The target is a PRC-barrel domain-containing protein from Streptacidiphilus.

Target sequence: MSHRLWSYPSDSAVVAGEDVTGYRVEAADGPVGHVEAVLDRDERRCLIVDTGTWILGRRVVVPAGTVARVDCAAKAVHVALTRDQIKGAPAFERDDDFWTTLGRYYGAFPGFGPML

Starting nanobody, numbered sequentially along the chain: QVQLVESGGGLVRTGGSLRLSCAASGSTFRAYIFKWYRQAPGLQREWIATIFPSGKPVYASSVEGRFTGSRENEETVYLYLNNLEPEDTAVYYCEVRPSGSTDSYWGQGTQVTVSS

All structures and binding changes here are computed predictions, not measurements.

## Candidate 1: position 31

Once glycine is introduced in place of Ala31, in CDR1, the nanobody becomes a much tighter binder in the prediction. Ala31 has no steady contact with the target, whereas the backbone of Gly31 hydrogen-bonds to the target's Arg69. Glycine allows backbone angles that other residues find costly, which may help the loop settle there. This candidate becomes the parent, the design on which further swaps are made.

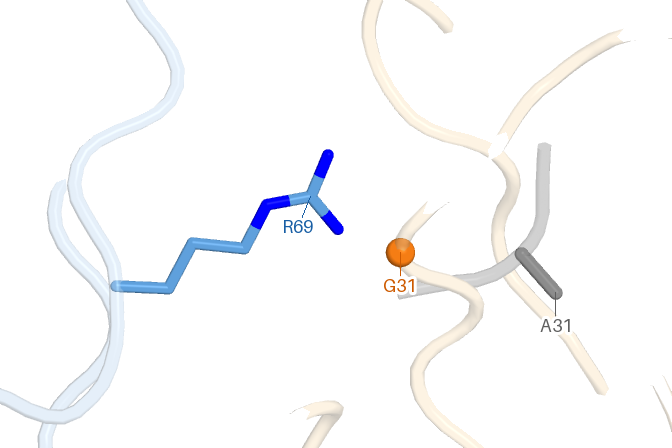
Glycine in place of Ala31 near target Arg69, with the old binder overlaid on the new pose, the old side chain gray, the new residue orange and the target blue. Dashes in these pictures mark polar contacts in a single prediction; the discussion ignores those that don't recur across predictions.

## Candidate 2: position 99

Introduced into CDR3, aspartate in place of Ser99 gives an improved predicted affinity. The serine's hydrogen bond to target Arg69 gives way to a salt bridge. Asp99 also rests against the target's Asp71, an unfavorable meeting of like charges, but the attraction to the arginine apparently outweighs it. The parent now carries Gly31 and Asp99.

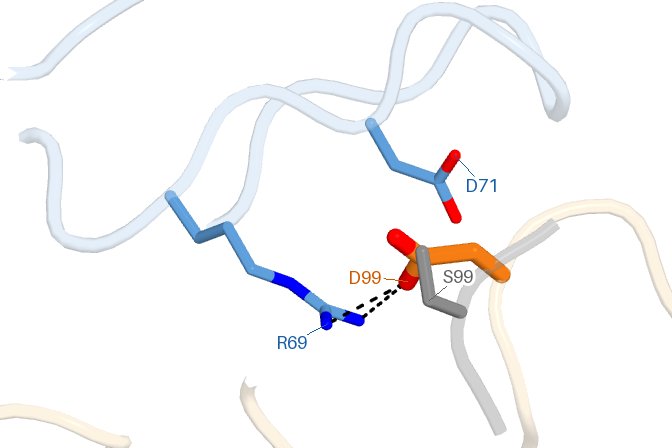
Aspartate in place of Ser99, with target Arg69 and Asp71.

## Candidate 3: position 52

Next comes valine in place of Phe52, in CDR2, and modelled binding worsens sharply. The phenyl ring lies across the target's Ala28, Ala68 and Ala80, whose small side chains offer a nonpolar surface. With valine, no reliable bound structure emerges. It is hydrophobic too, but probably too short to cover that patch, and Phe52 stays.

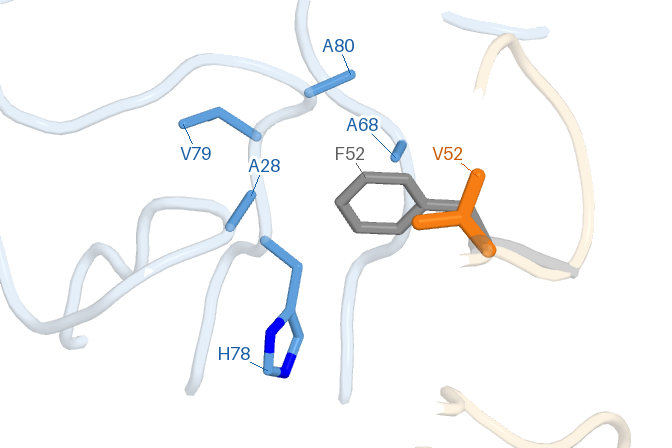
Valine in place of Phe52, overlaid on the parent's pose near target Ala28, Ala68 and Ala80.

## Candidate 4: position 97

One change is made to CDR3: aspartate in place of Arg97. The predicted outcome is a steep decline in binding. Arg97 has no steady target contact in the parent, and Asp97 only grazes target Arg69. Meanwhile, the binder's Asp99 loses its salt bridge to that arginine, and its Lys35 loses a hydrogen bond to the backbone of target Ala28. Two acids so close together may repel each other and unsettle the loop. The swap is dropped.

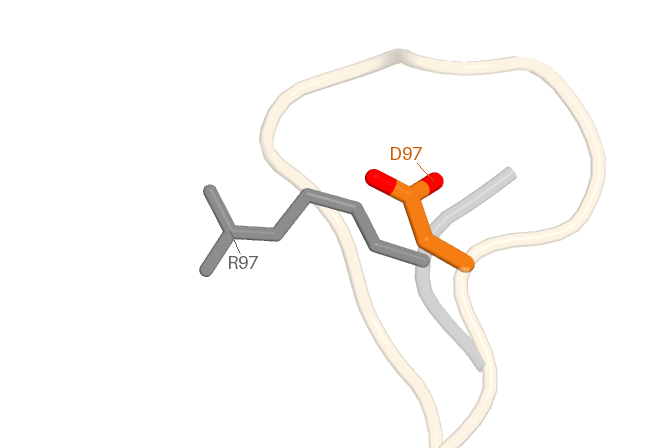
Aspartate in place of Arg97, with no target residue near enough to draw.

## Candidate 5: position 52

The variant with tyrosine in place of Phe52 is expected to be less able to bind the target. The ring keeps its contacts with target Ala68 and Ala80 and gains a hydrogen bond to the backbone of Val79, but it leaves Ala28. The binder's Arg97 also ends up near the like-charged target Arg24. Accommodating the hydroxyl seems to cost more than the new bond repays, so the parent is unchanged.

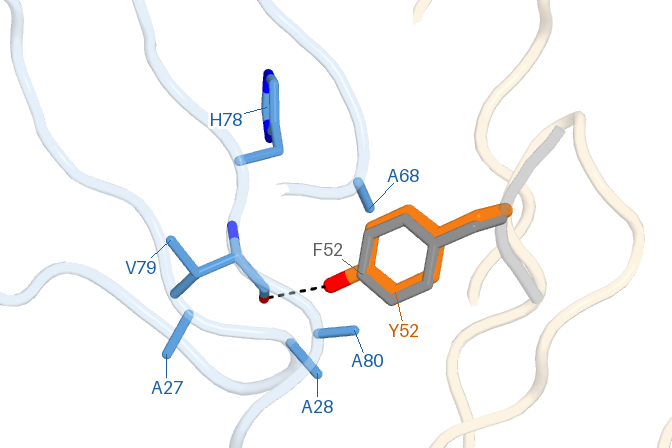
Tyrosine in place of Phe52, with target Ala28, Ala68, Val79 and Ala80.

## Candidate 6: positions 31, 52 and 98

If arginine goes in place of Gly31, tyrosine in place of Phe52 and isoleucine in place of Pro98, the binder is predicted to bind far worse. It has no dependable placement on the target. Arg31 would bring a positive charge toward target Arg69, tyrosine is already unfavorable alone, and Pro98 may shape CDR3 despite having no steady contact. The blame cannot be divided among them, and none is kept.

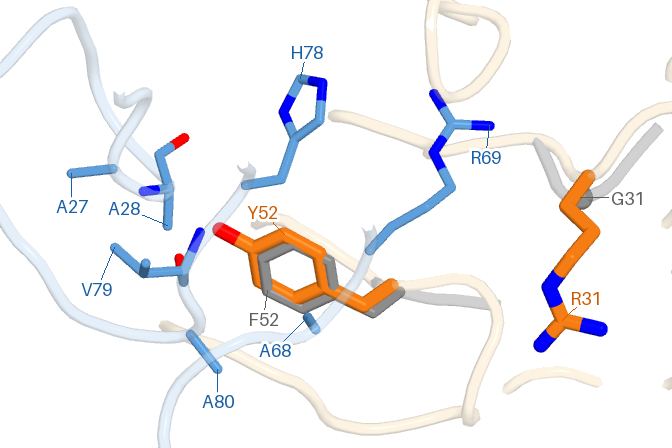
Tyrosine in place of Phe52 and arginine in place of Gly31, overlaid on the parent's pose near target Ala28, Ala68, Arg69 and Ala80.

## Candidate 7: position 58

With tyrosine in place of Val58, in CDR2, the nanobody becomes a much weaker binder in the model. Val58 nestles against target Ala28 and Ala80, next to the surface that Phe52 covers. The variant yields no trustworthy complex, plausibly because a large ring cannot fit where the compact valine does. Val58 remains.

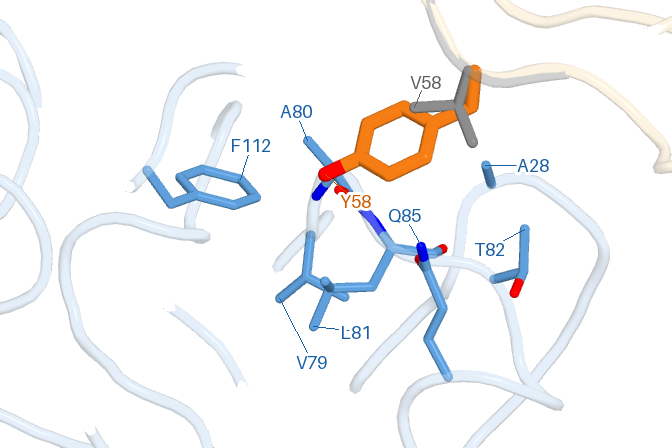
Tyrosine in place of Val58, overlaid on the parent's pose near target Ala28, Ala80 and Thr82.

## Candidate 8: positions 33, 52 and 98

Introduced together, tyrosine in place of Ile33, tyrosine in place of Phe52 and glycine in place of Pro98 give a badly compromised predicted affinity. In the parent, Ile33 of CDR1 leans on target Arg69 and His78, but this variant's position is too uncertain to read contacts from. Added bulk at 33, the hydroxyl at 52 and a looser CDR3 could each contribute. All three swaps are discarded.

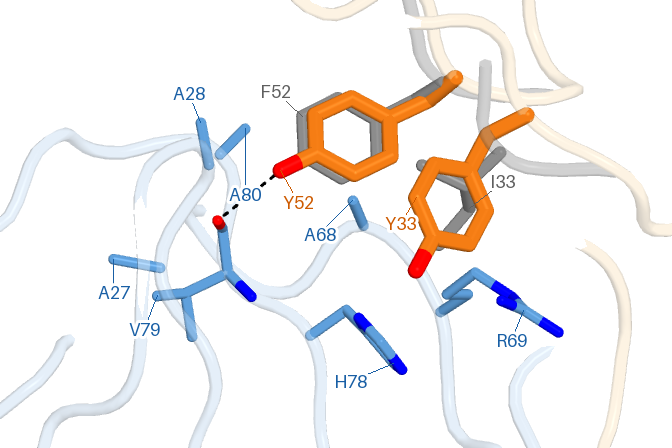
Tyrosines in place of Phe52 and Ile33, with target Ala28, Ala68, Arg69, His78 and Ala80.

## Candidate 9: position 100

Here the swap is methionine in place of Gly100, and computed binding worsens greatly. This CDR3 glycine hydrogen-bonds through its backbone to target Asp71, while the methionine variant finds no convincing way to dock. Such a close backbone approach may leave little room for a side chain, or may need a turn that glycine makes most easily. The parent keeps Gly100.

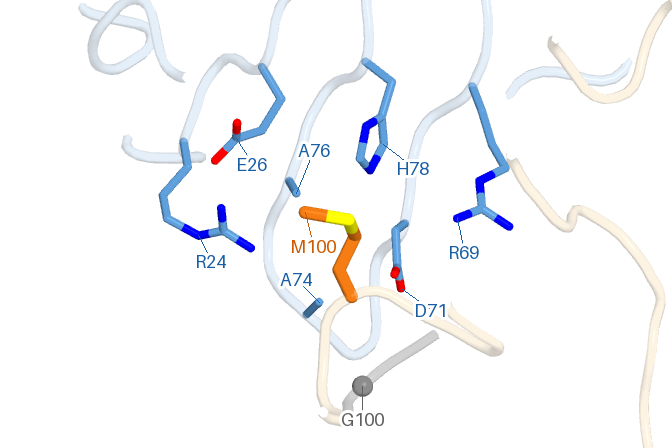
Methionine in place of Gly100, overlaid on the parent's pose near target Asp71, Ala74 and His78.

## Candidate 10: position 52

The change this time is tryptophan in place of Phe52. The outcome is a large decline in predicted binding, with no well-defined complex. Tryptophan is aromatic, but its double ring is probably too broad for the space over target Ala28, Ala68 and Ala80. It is not carried forward.

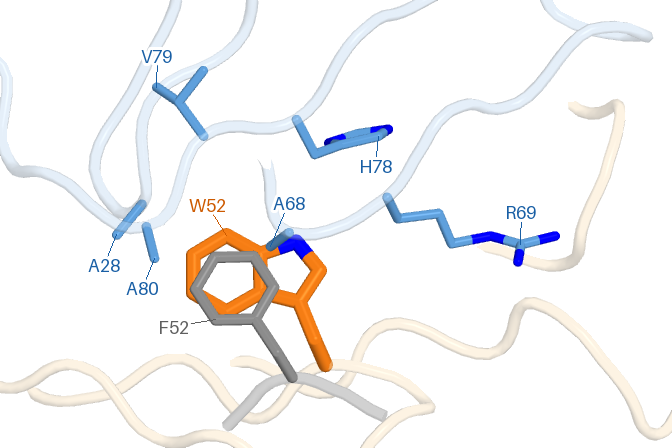
Tryptophan in place of Phe52, with target Ala28, Ala68 and Ala80.

## Candidate 11: position 52

Histidine in place of Phe52 is expected to leave the binder far less able to bind. Again the model cannot place it with confidence. Histidine is flat but smaller and more polar, likely a poor match for the target's alanines. Taken together, the swaps here suggest that both size and nonpolar character matter, and phenylalanine is retained.

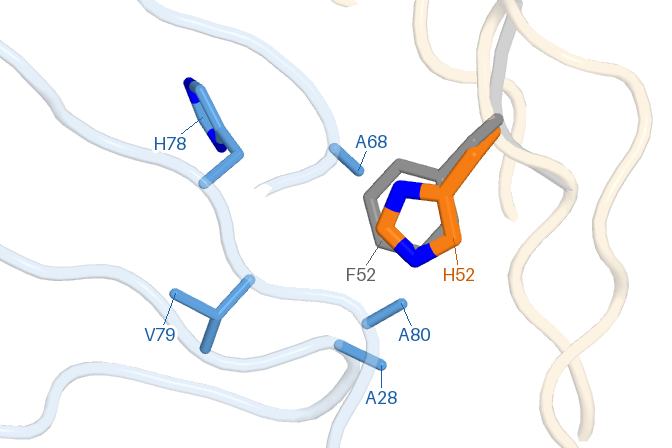
Histidine in place of Phe52, overlaid on the parent's pose near target Ala28, Ala68 and Ala80.

## Candidate 12: positions 31, 98 and 100

If leucine is put in place of Gly31, lysine in place of Pro98 and serine in place of Gly100, the binder should bind much worse, according to the prediction. No credible binding arrangement appears. The swaps remove both glycines whose backbones bond to target Arg69 and Asp71, along with a loop-stiffening proline. Any of these could be responsible, and the parent stands.

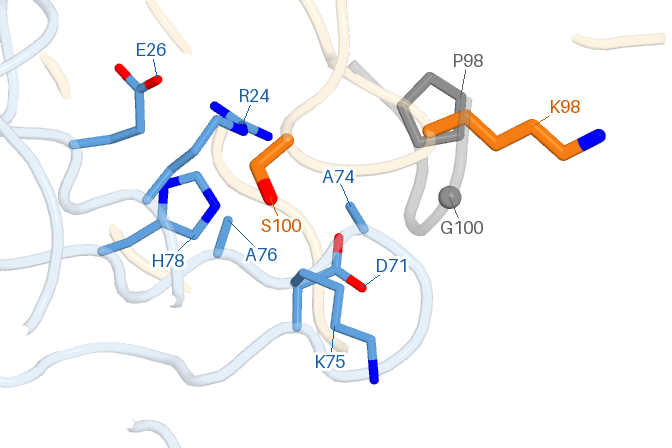
Serine in place of Gly100 and lysine in place of Pro98, overlaid on the parent's pose near target Arg24, Glu26, Asp71 and His78.

## Candidate 13: positions 31, 50 and 52

Once threonine is in place of Gly31, serine in place of Thr50 and tyrosine in place of Phe52, the nanobody becomes a far weaker predicted binder. Thr31 hydrogen-bonds to target Arg69, though the glycine's backbone bond is gone. Ser50, in CDR2, touches target Ala28 and bonds to its backbone as threonine does. Tyr52 covers the same alanines as phenylalanine and bonds to the backbone of target Val79. These contacts do not explain so large a loss, and the set is dropped.

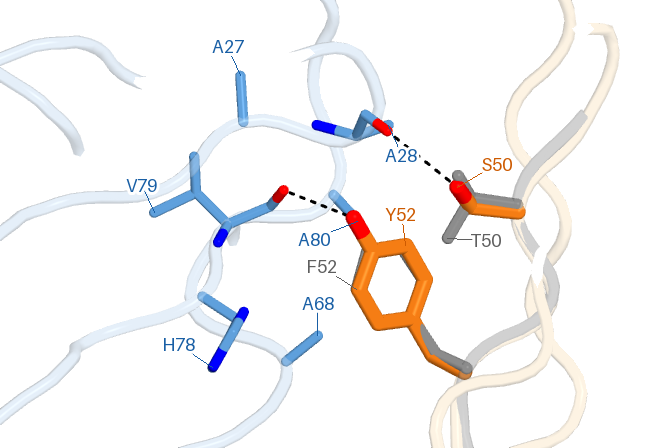
Tyrosine in place of Phe52 and serine in place of Thr50, with target Ala28, Ala68, Val79 and Ala80.

## Candidate 14: positions 29, 31 and 99

Serine in place of Phe29, alanine in place of Gly31 and serine in place of Asp99 give a severely compromised modelled affinity. Position 29 has no steady target contact either way. Ser99 hydrogen-bonds to target Asp71, but the salt bridge to Arg69 is lost. Ala31 keeps the backbone bond to Arg69, so that bond does not strictly require glycine. Undoing both earlier gains is a likely cause, although Phe29 may also support CDR1 from within. None of these swaps is kept.

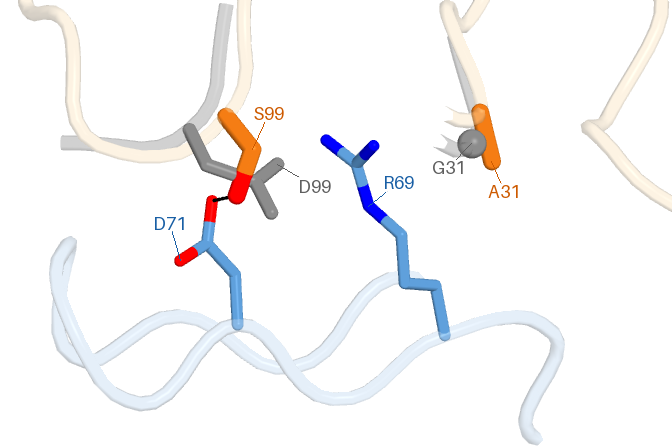
Serine in place of Asp99 and alanine in place of Gly31, with target Arg69 and Asp71.

## Candidate 15: positions 32, 97 and 99

This candidate combines aspartate in place of Tyr32, aspartate in place of Arg97 and proline in place of Asp99, and predicted binding improves. Asp97 now forms both a salt bridge and a backbone hydrogen bond with target Arg69, where Arg97 has no steady contact. Pro99 only brushes Arg69 and Asp71, so the like-charge pairing with Asp71 disappears. Asp32 just reaches Arg69, which Tyr32 does not steadily do, and the binder's Phe52 adds a contact with target Val79.

Asp97 fares badly in candidate 4, where Asp99 is still present. A reasonable reading is that CDR3 does better with a single acid facing Arg69, though no swap here can be credited alone. All three pass into the new parent.

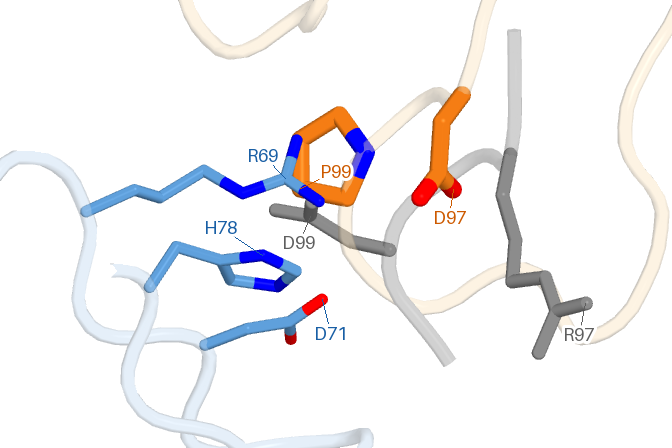
Proline in place of Asp99 and aspartate in place of Arg97, with target Arg69, Asp71 and His78.

## Candidate 16: position 99

A change is made to the new parent: valine in place of Pro99. The outcome is essentially no change in predicted binding. Valine rests against target Asp71, which proline only skims. With Asp97 supplying the salt bridge, proline's rigidity seems dispensable here, but valine offers no clear gain and Pro99 stays.

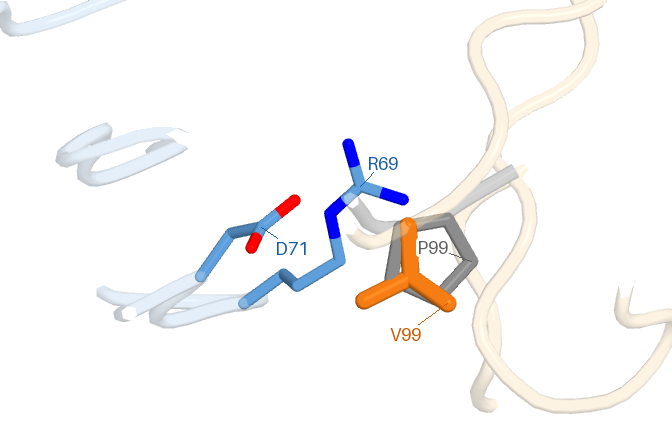
Valine in place of Pro99, with target Arg69 and Asp71.

## The resulting design and the target's preferences

The best design overall is candidate 15, which differs from the start by Gly31, Asp32, Asp97 and Pro99. It is predicted to bind far better than the starting nanobody, with a confidently modelled interface.

Final sequence: QVQLVESGGGLVRTGGSLRLSCAASGSTFRGDIFKWYRQAPGLQREWIATIFPSGKPVYASSVEGRFTGSRENEETVYLYLNNLEPEDTAVYYCEVDPPGSTDSYWGQGTQVTVSS

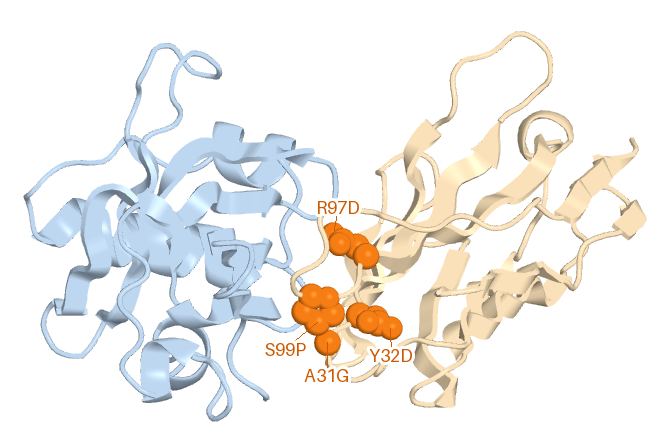
The final complex, with the target pale blue, the binder pale orange and the side chains that differ from the start as orange spheres.

On the target's nonpolar patch of Ala28, Ala68 and Ala80, the predictions favor closely fitted hydrophobic side chains: phenylalanine at binder position 52 and compact valine at 58. The binder's framework Trp47 and its Thr50 both touch target Ala28 and bond to its backbone, while Lys56 lies against target Ala80 and Phe112 and bonds to the backbone of Pro110. Ile33 meets target Arg69 and His78. These four supporting residues are never swapped alone, so their requirements are less certain.

Around the target's Arg69 and Asp71, the predictions favor glycines at binder positions 31 and 100 making backbone hydrogen bonds, plus one CDR3 aspartate paired with Arg69. The best arrangement puts that acid at 97, alongside Asp32 and an uncharged proline or valine at 99. They disfavor acids at both 97 and 99, larger residues in place of those glycines, a bulky ring at 58, and smaller, larger or more polar substitutes for Phe52.